Biochemist: The target is the S1-like domain of translation initiation factor 1A from Thermoplasma volcanium.

Target sequence: GRVILPNKKKGEMFGIVEKMEGASRLSVMCEDGYTRNARIPGRMRKRMWIREKDLVIVKPWEFQPEKADVVYRYT

Starting minibinder: MPTTMDIALEVFDRIASARLRQAFAAAGRSADDPELQELEEKARETLELPKKQSDDEFMSHGAEFVKQIGKANADEAAAYLEEQYRKFASQ

Predicted starting complex, target first:
């Protein structure tokens, strides 16, 4: 199997896209129960179609944990 | 091989449980509250999920996790869990 899972030691967790916020930002319901404003990193934007209800892996920002980066999108 | 739907059902359950626990805590009730445990257990039964696993077991057995997840529609599971959260939060 090649199932990609969050690396909890790096602070990654599961999330489900709640809605698109524009400007490569998403509202993501995260597995700890909080909803975060996530961004799609620049190198991923042109090759990634993220939609509402997509399952993702996010990494909350260290000093602004209400924000996160998208790390991976499940298809 | 594990499917995105199988993983999504477990993730929806985790989100709903975390939100229910937050709501119970806001009301001064513990994570060990029997009513909370009953709601969480019923949700997993409805989703045909195996009994709740620790985070370490889930992360260690990703491929085997998929074999244990039922075939319930992710949207229906999310709606059920969200409804349970809404009922509790409106008390």
């Amino acid at each position: 199997g090649r199932v990609i899972l969050p690396n909890k030691k790096k602070g990654e967790m599961f999330g489900i896209v709640e809605k698109m916020e524009g400007a490569s930002r998403l509202s993501v319901m995260c597995e700890d129960g909080y909803t975060r404003n996530a961004r799609i990193p620049g190198r991923m934007r042109k090759r990634m179609w993220i939609r509402e209800k997509d399952l993702v892996i996010v990494k909350p920002w260290e000093f602004q944990p209400e924000k996160a980066d998208v790390v991976y999108r499940y298809t | 091989m594990p499917t995105t739907m199988d993983i999504a059902l477990e993730v929806f359950d985790r989100i709903a449980s975390a939100r229910l626990r937050q709501a119970f805590a806001a009301a001064g009730r513990s994570a060990d509250d029997p009513e909370l445990q009953e709601l969480e257990e019923k949700a997993r039964e409805t989703l045909e999920l195996p009994k709740k696993q620790s985070d370490d077991e889930f992360m260690s057995h990703g491929a085997e996790f998929v074999k244990q997840i039922g075939k319930a529609n992710a949207d229906e599971a999310a709606a059920y869990l969200e409804e349970q959260y809404r009922k509790f939060a409106s008390q």

All structures and effects on binding discussed here are computed, not measured.

What does the first trial, R19Y+D75E, do?

Structural biologist: Binder Arg19 in helix 1 and Asp75 in helix 4 have no assignable partners, because the starting design has no reliable placement on the target. The pair is predicted to impair binding. The mutant's placement is also uncertain, so contacts cannot explain why.

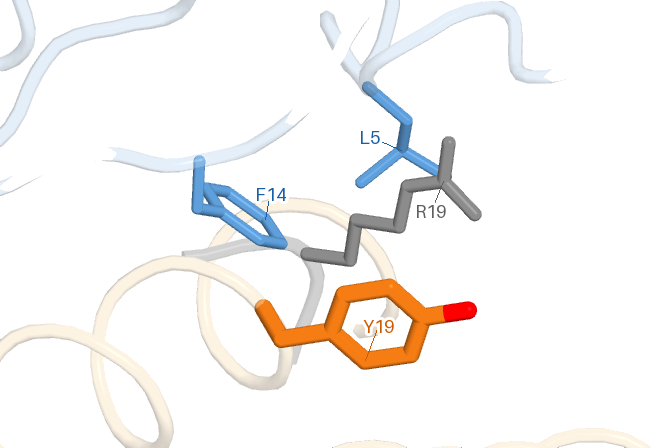
R19Y near target Leu5 and Phe14, with the old binder overlaid on the new pose, the old side chain gray, the new one orange and target residues blue. Here and below, any dashes link polar atoms that lie close in one sampled model; the text counts only contacts that most of the models share.

Biochemist: What about P2Y+D75E?

Structural biologist: Binder Pro2, in the opening loop, likewise has no defined partner. This variant scores below the start and still has no settled position. Both trials share D75E, but neither isolates it.

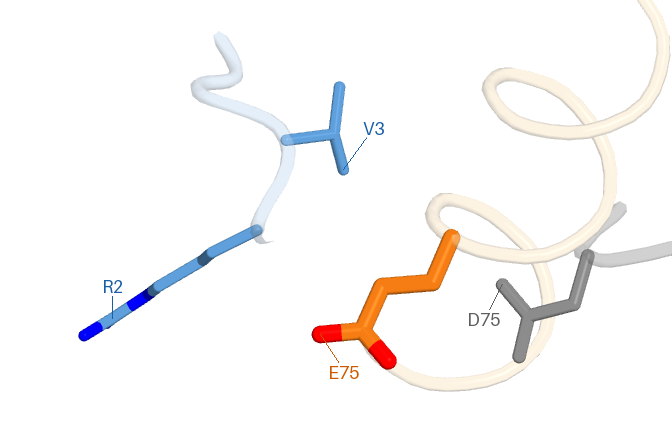
D75E near target Arg2 and Val3, with the old binder overlaid on the new pose.

Biochemist: And F12I+A18N, both in helix 1?

Structural biologist: Neither Phe12 nor Ala18 of the binder has dependable contacts. Predicted binding is essentially unchanged and the placement stays unresolved, so the starting design remains the incumbent.

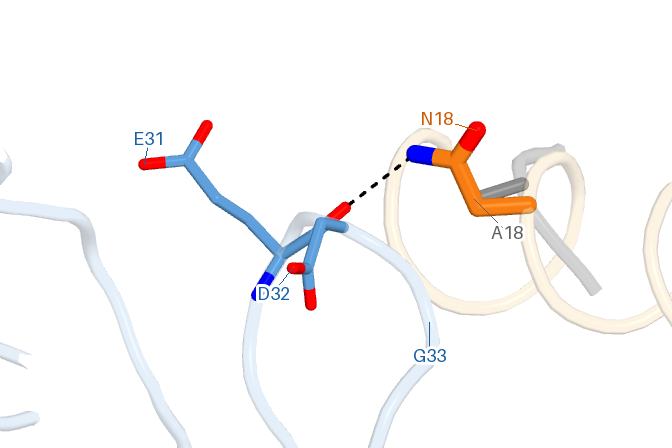
A18N with target Glu31, Asp32 and Gly33.

Biochemist: What happens with R19Y+K67I?

Structural biologist: This changes binder Arg19 along with Lys67 in helix 3, neither with known partners. The result is a large predicted gain, and this becomes the incumbent. Binder Tyr19 now rests against target Met29 and Gly33, hydrogen bonding to the backbone of Gly33, Tyr34 and Thr35 and to the Thr35 side chain. Binder Ile67 meets target Glu18 and Met29.

Plausibly, the two helices cover the exposed methionine while hydrogen bonds to the strand fix their orientation. R19Y gave no such pose alongside D75E, and neither mutation can take sole credit.

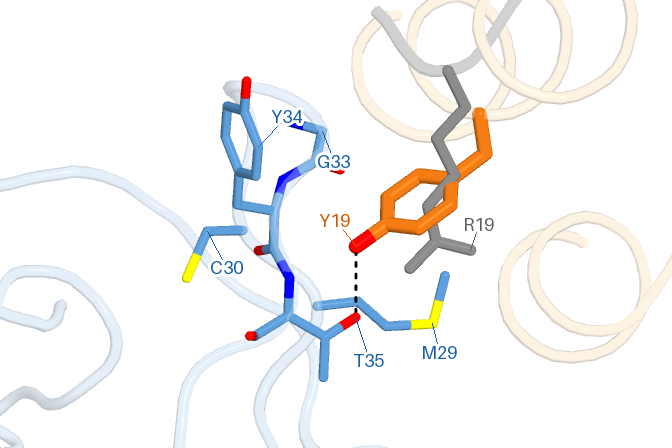
R19Y with target Met29, Cys30, Gly33, Tyr34 and Thr35.

Biochemist: How does A8Y+Q22Y fare from there?

Structural biologist: In binder helix 1, Ala8 grazes target Leu55, and Gln22 hydrogen bonds to the backbone of target Gly33. Predicted binding is far weaker with the tyrosines, and the binder no longer has a trustworthy position. Crowding or loss of that hydrogen bond could be responsible.

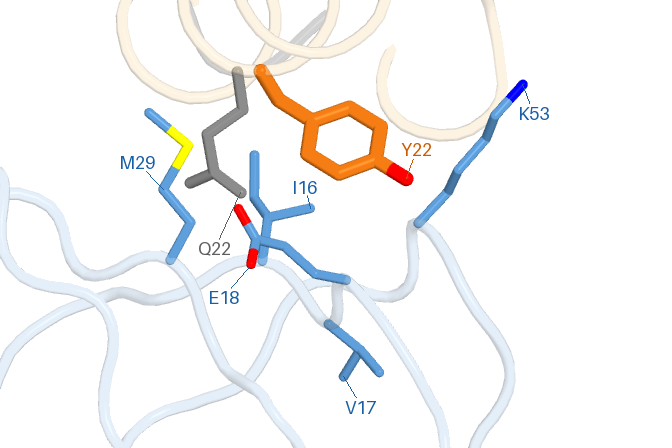
Q22Y near target Ile16, Val17, Glu18, Met29 and Lys53, with the old binder overlaid on the new pose.

Biochemist: What about T3L+Y19F?

Structural biologist: Binder Thr3, in the opening loop, makes no lasting contact, while Tyr19 bonds to the target strand from Gly33 to Thr35. The modelled interface deteriorates sharply. Binder Leu3 reaches target Val3, and Phe19 lies against target Met29, Gly33 and Tyr34, but without a hydroxyl it forms no hydrogen bonds. Helix 1 contacts also shift, with Ile7, Val11 and Ile15 leaving target Phe14, Leu55 and Met29, respectively. The missing hydroxyl is the likely cause, though T3L may contribute.

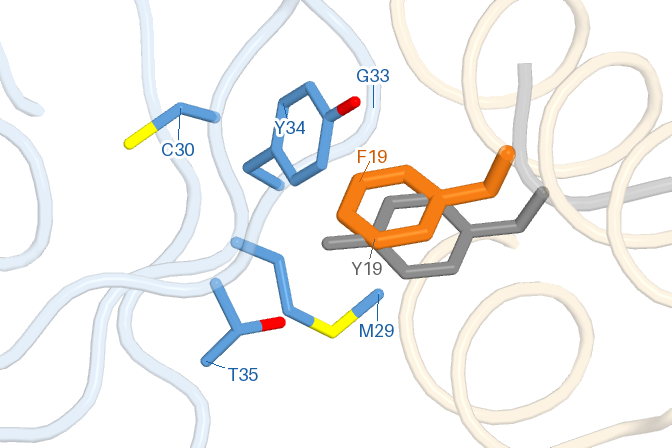
Y19F with target Met29, Cys30, Gly33, Tyr34 and Thr35.

Biochemist: And V11K+A63W?

Structural biologist: Binder Val11 in helix 1 sits on target Phe14 and Leu55, and Ala63 in helix 3 touches target Lys53. The pair brings a large predicted loss, leaving no credible pose. A charge on that hydrophobic patch is probably costly, and tryptophan may be too bulky.

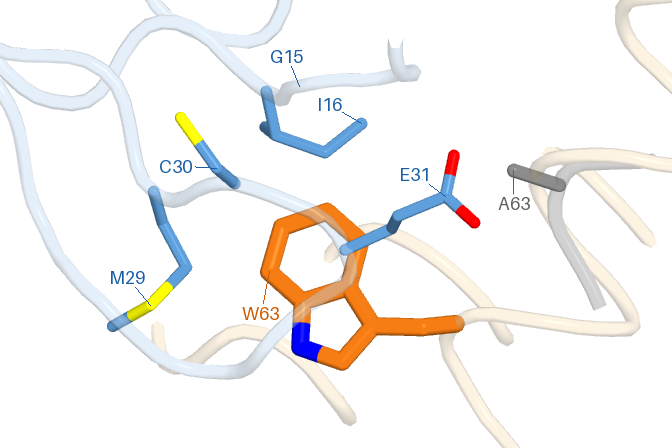
A63W near target Gly15, Ile16, Met29, Cys30 and Glu31, with the old binder overlaid on the new pose.

Biochemist: What does I7V+A63L do?

Structural biologist: Binder Ile7 in helix 1 contacts target Val3 and Phe14, and Ala63 again starts against target Lys53. The variant scores about level with the incumbent and is not carried forward. Binder Val7 touches target Phe14 and Leu55, Leu63 reaches target Met29, Glu52 and Lys53, and binder Asp56 gains a salt bridge to that lysine. Both sites seem to tolerate modest aliphatic changes.

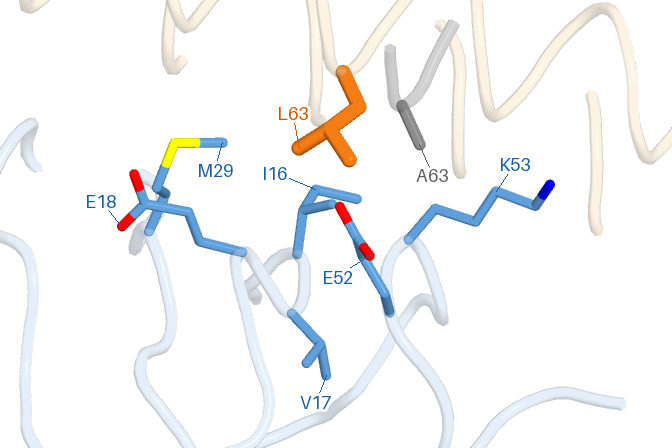
A63L with target Ile16, Val17, Glu18, Met29, Glu52 and Lys53.

Biochemist: What about E45R+P50A, in helix 2?

Structural biologist: Neither Glu45 nor Pro50 of the binder consistently touches the target. The pair is predicted to improve binding and joins the incumbent. The new residues make no steady contact either, so the interface offers no explanation. Replacing proline may stabilize the helix, but that is an inference, and E45R could matter too.

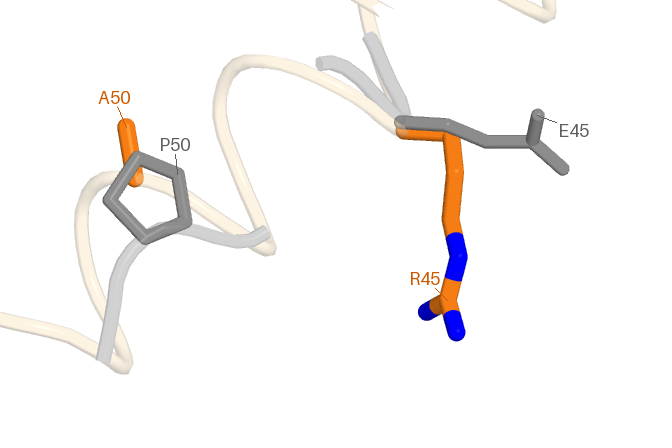
E45R+P50A, with no target residue close enough to draw.

Biochemist: And F12K+A50I?

Structural biologist: Binder Phe12 leans on target Ile16, while Ala50 has no regular partner. There is a slight predicted gain, and both mutations are kept. Binder Lys12 only brushes target Ile16, and Ile50 stays out of the interface. In helix 3, Val66 moves from target Met29 to Ile16, Lys71 picks up target Glu18, and Met59 leaves target Leu55. This resettling may compensate for the lost ring.

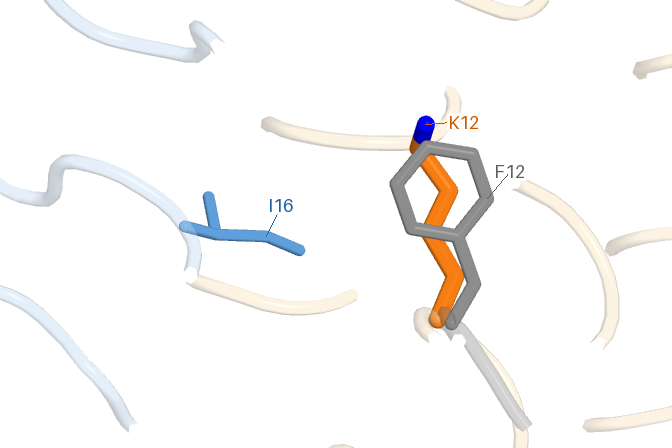
F12K with target Ile16.

Biochemist: How does E41R+E64D compare?

Structural biologist: Binder Glu41 in helix 2 has no persistent contact, and Glu64 in helix 3 lies against target Lys53. Predicted binding holds about steady, so the incumbent stays. Binder Asp64 forms a salt bridge with that lysine, and Ser60 hydrogen bonds to it. However, binder Arg14 approaches the like-charged target Lys8, and Gln22 loses its bond to target Gly33, so the effects may cancel.

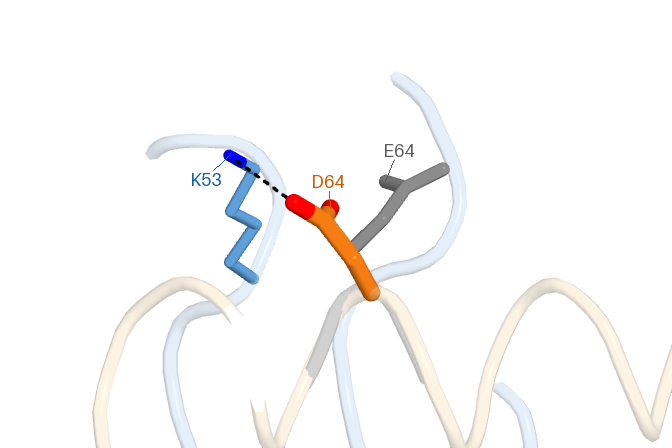
E64D with target Lys53.

Biochemist: What happens with I7W+A8W?

Structural biologist: Binder Ile7 now nestles among target Val3, Leu5 and Phe14, with Ala8 just reaching target Leu55. The double tryptophan scores far below the incumbent. Binder Trp7 retains only target Leu5, while Trp8 meets target Leu55, Tyr74 and Thr75. Farther along, binder Ile15 loses target Met29 and Cys30, and the bond from binder Gln22 to target Gly33 disappears. The large rings probably lever helix 1 out of its seat.

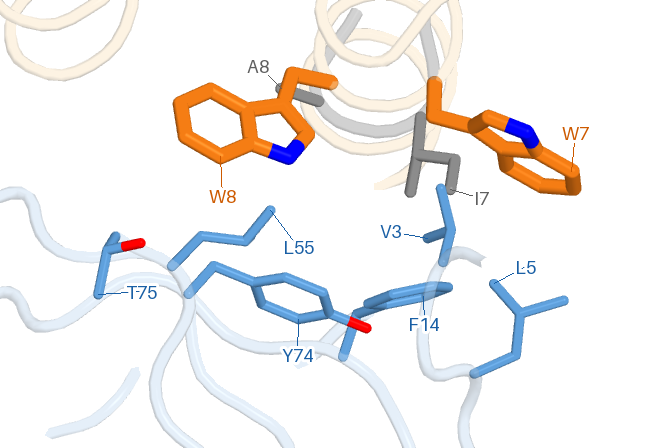
I7W+A8W with target Val3, Leu5, Phe14, Leu55, Tyr74 and Thr75.

Biochemist: And E41R+A72L?

Structural biologist: Neither binder Glu41 nor Ala72, in the loop after helix 3, steadily engages the target. The prediction hardly moves, and the pair is dropped. Both replacements also stay off the target, which may explain the indifference despite small contact shifts elsewhere.

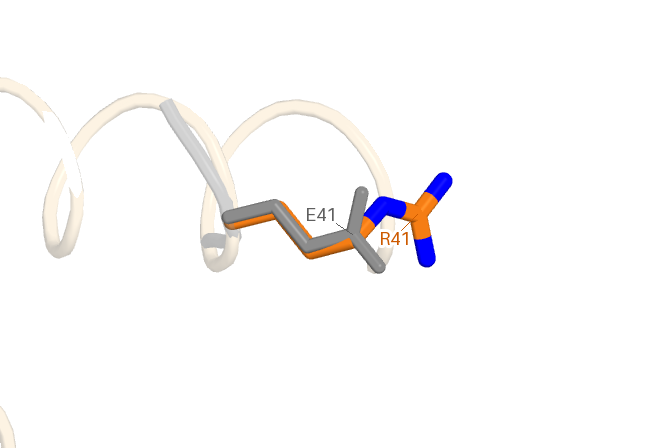
E41R, with no target residue close enough to draw.

Biochemist: What about I67Y+K71D, in helix 3?

Structural biologist: Binder Ile67 fits among target Ile16, Glu18, Met29 and Lys53, and Lys71 touches target Glu18. Predicted binding is weaker. Binder Tyr67 keeps only target Glu18 and Met29, Asp71 disengages, and Tyr19 loses target Met29 and its bond to target Tyr34. The rigid ring may fit poorly, and aspartate may be repelled by the nearby glutamate.

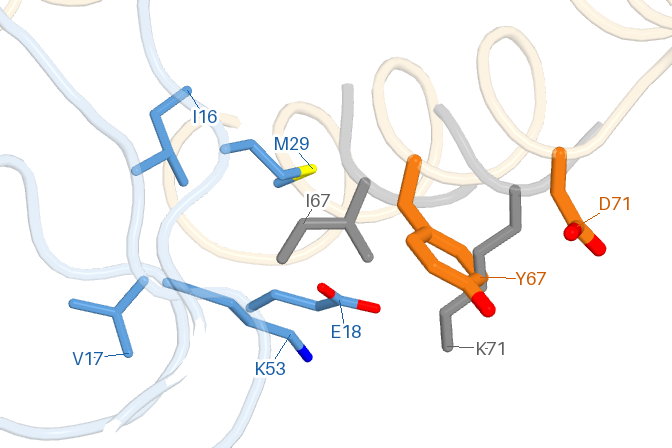
I67Y+K71D with target Ile16, Val17, Glu18, Met29 and Lys53.

Biochemist: What does Y19R+I67R do?

Structural biologist: Binder Tyr19 covers target Met29, Gly33 and Tyr34 and bonds to Tyr34 and Thr35, while binder Ile67 has the partners just described. Predicted binding is comparable, so the incumbent stands. Binder Arg19 contacts target Met29 and Gly33, hydrogen bonding to the Gly33 backbone and to Thr35. Binder Arg67 lies along target Glu18 and Met29.

Arginine's aliphatic stem and polar tip apparently supply both packing and hydrogen bonds. The starting design also has Arg19, so its usefulness seems to depend on the rest of the binder.

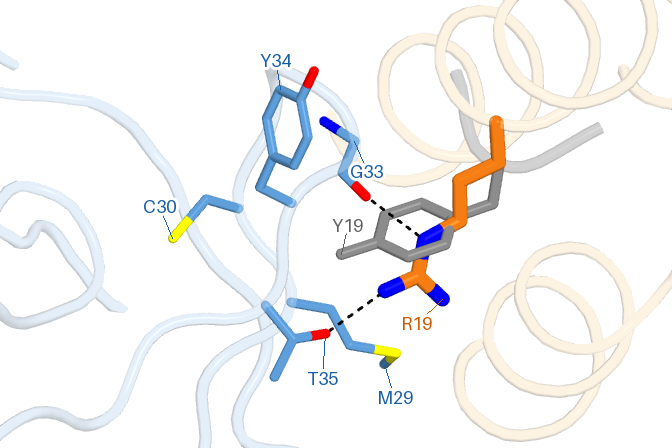
Y19R with target Met29, Cys30, Gly33, Tyr34 and Thr35.

Biochemist: Which design is best overall?

Structural biologist: The incumbent carrying F12K+R19Y+E45R+P50I+K67I, which scores far above the start and has a confidently modelled interface.

Its sequence is: MPTTMDIALEVKDRIASAYLRQAFAAAGRSADDPELQELEEKARRTLELIKKQSDDEFMSHGAEFVIQIGKANADEAAAYLEEQYRKFASQ

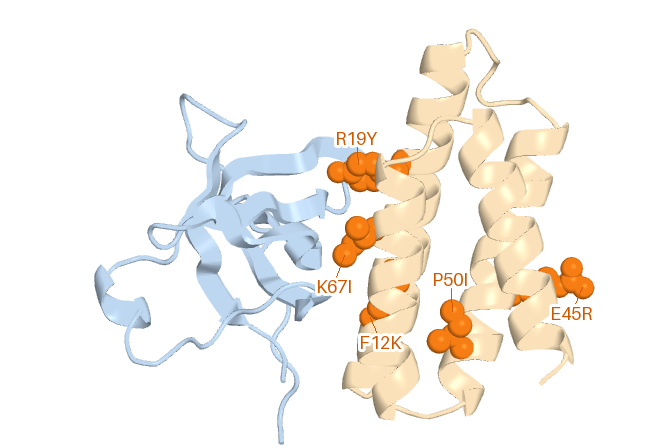
The final complex, with the target pale blue, the binder pale orange and side chains that differ from the start as orange spheres.

Biochemist: So what does this target want from a binder?

Structural biologist: The predictions favor helices 1 and 3 laid across the target's strands. Aliphatic side chains at binder positions 7, 11 and 15 cover a hydrophobic surface that includes target Val3, Leu5, Phe14, Ile16, Met29 and Leu55. Binder position 19 appears to need both packing and hydrogen bonding to the strand around target Thr35, supplied by tyrosine or, in a suitable context, arginine. Nearby, binder Arg14 forms a salt bridge with target Glu31, and Gln22 bonds to the backbone of target Gly33.

On helix 3, Val66 covers target Ile16, while isoleucine or arginine at 67 meets target Glu18 and Met29. Alanine or leucine at 63 and an acidic residue at 64 sit against target Lys53, and Lys71 borders target Glu18. Away from the interface, the predictions favor replacing binder Pro50 together with E45R.

They disfavor large aromatics at binder positions 7, 8, 22, 63 and 67, lysine at 11, phenylalanine at 19 and aspartate at 71. Each of these warnings comes from paired mutations, so individual blame remains uncertain.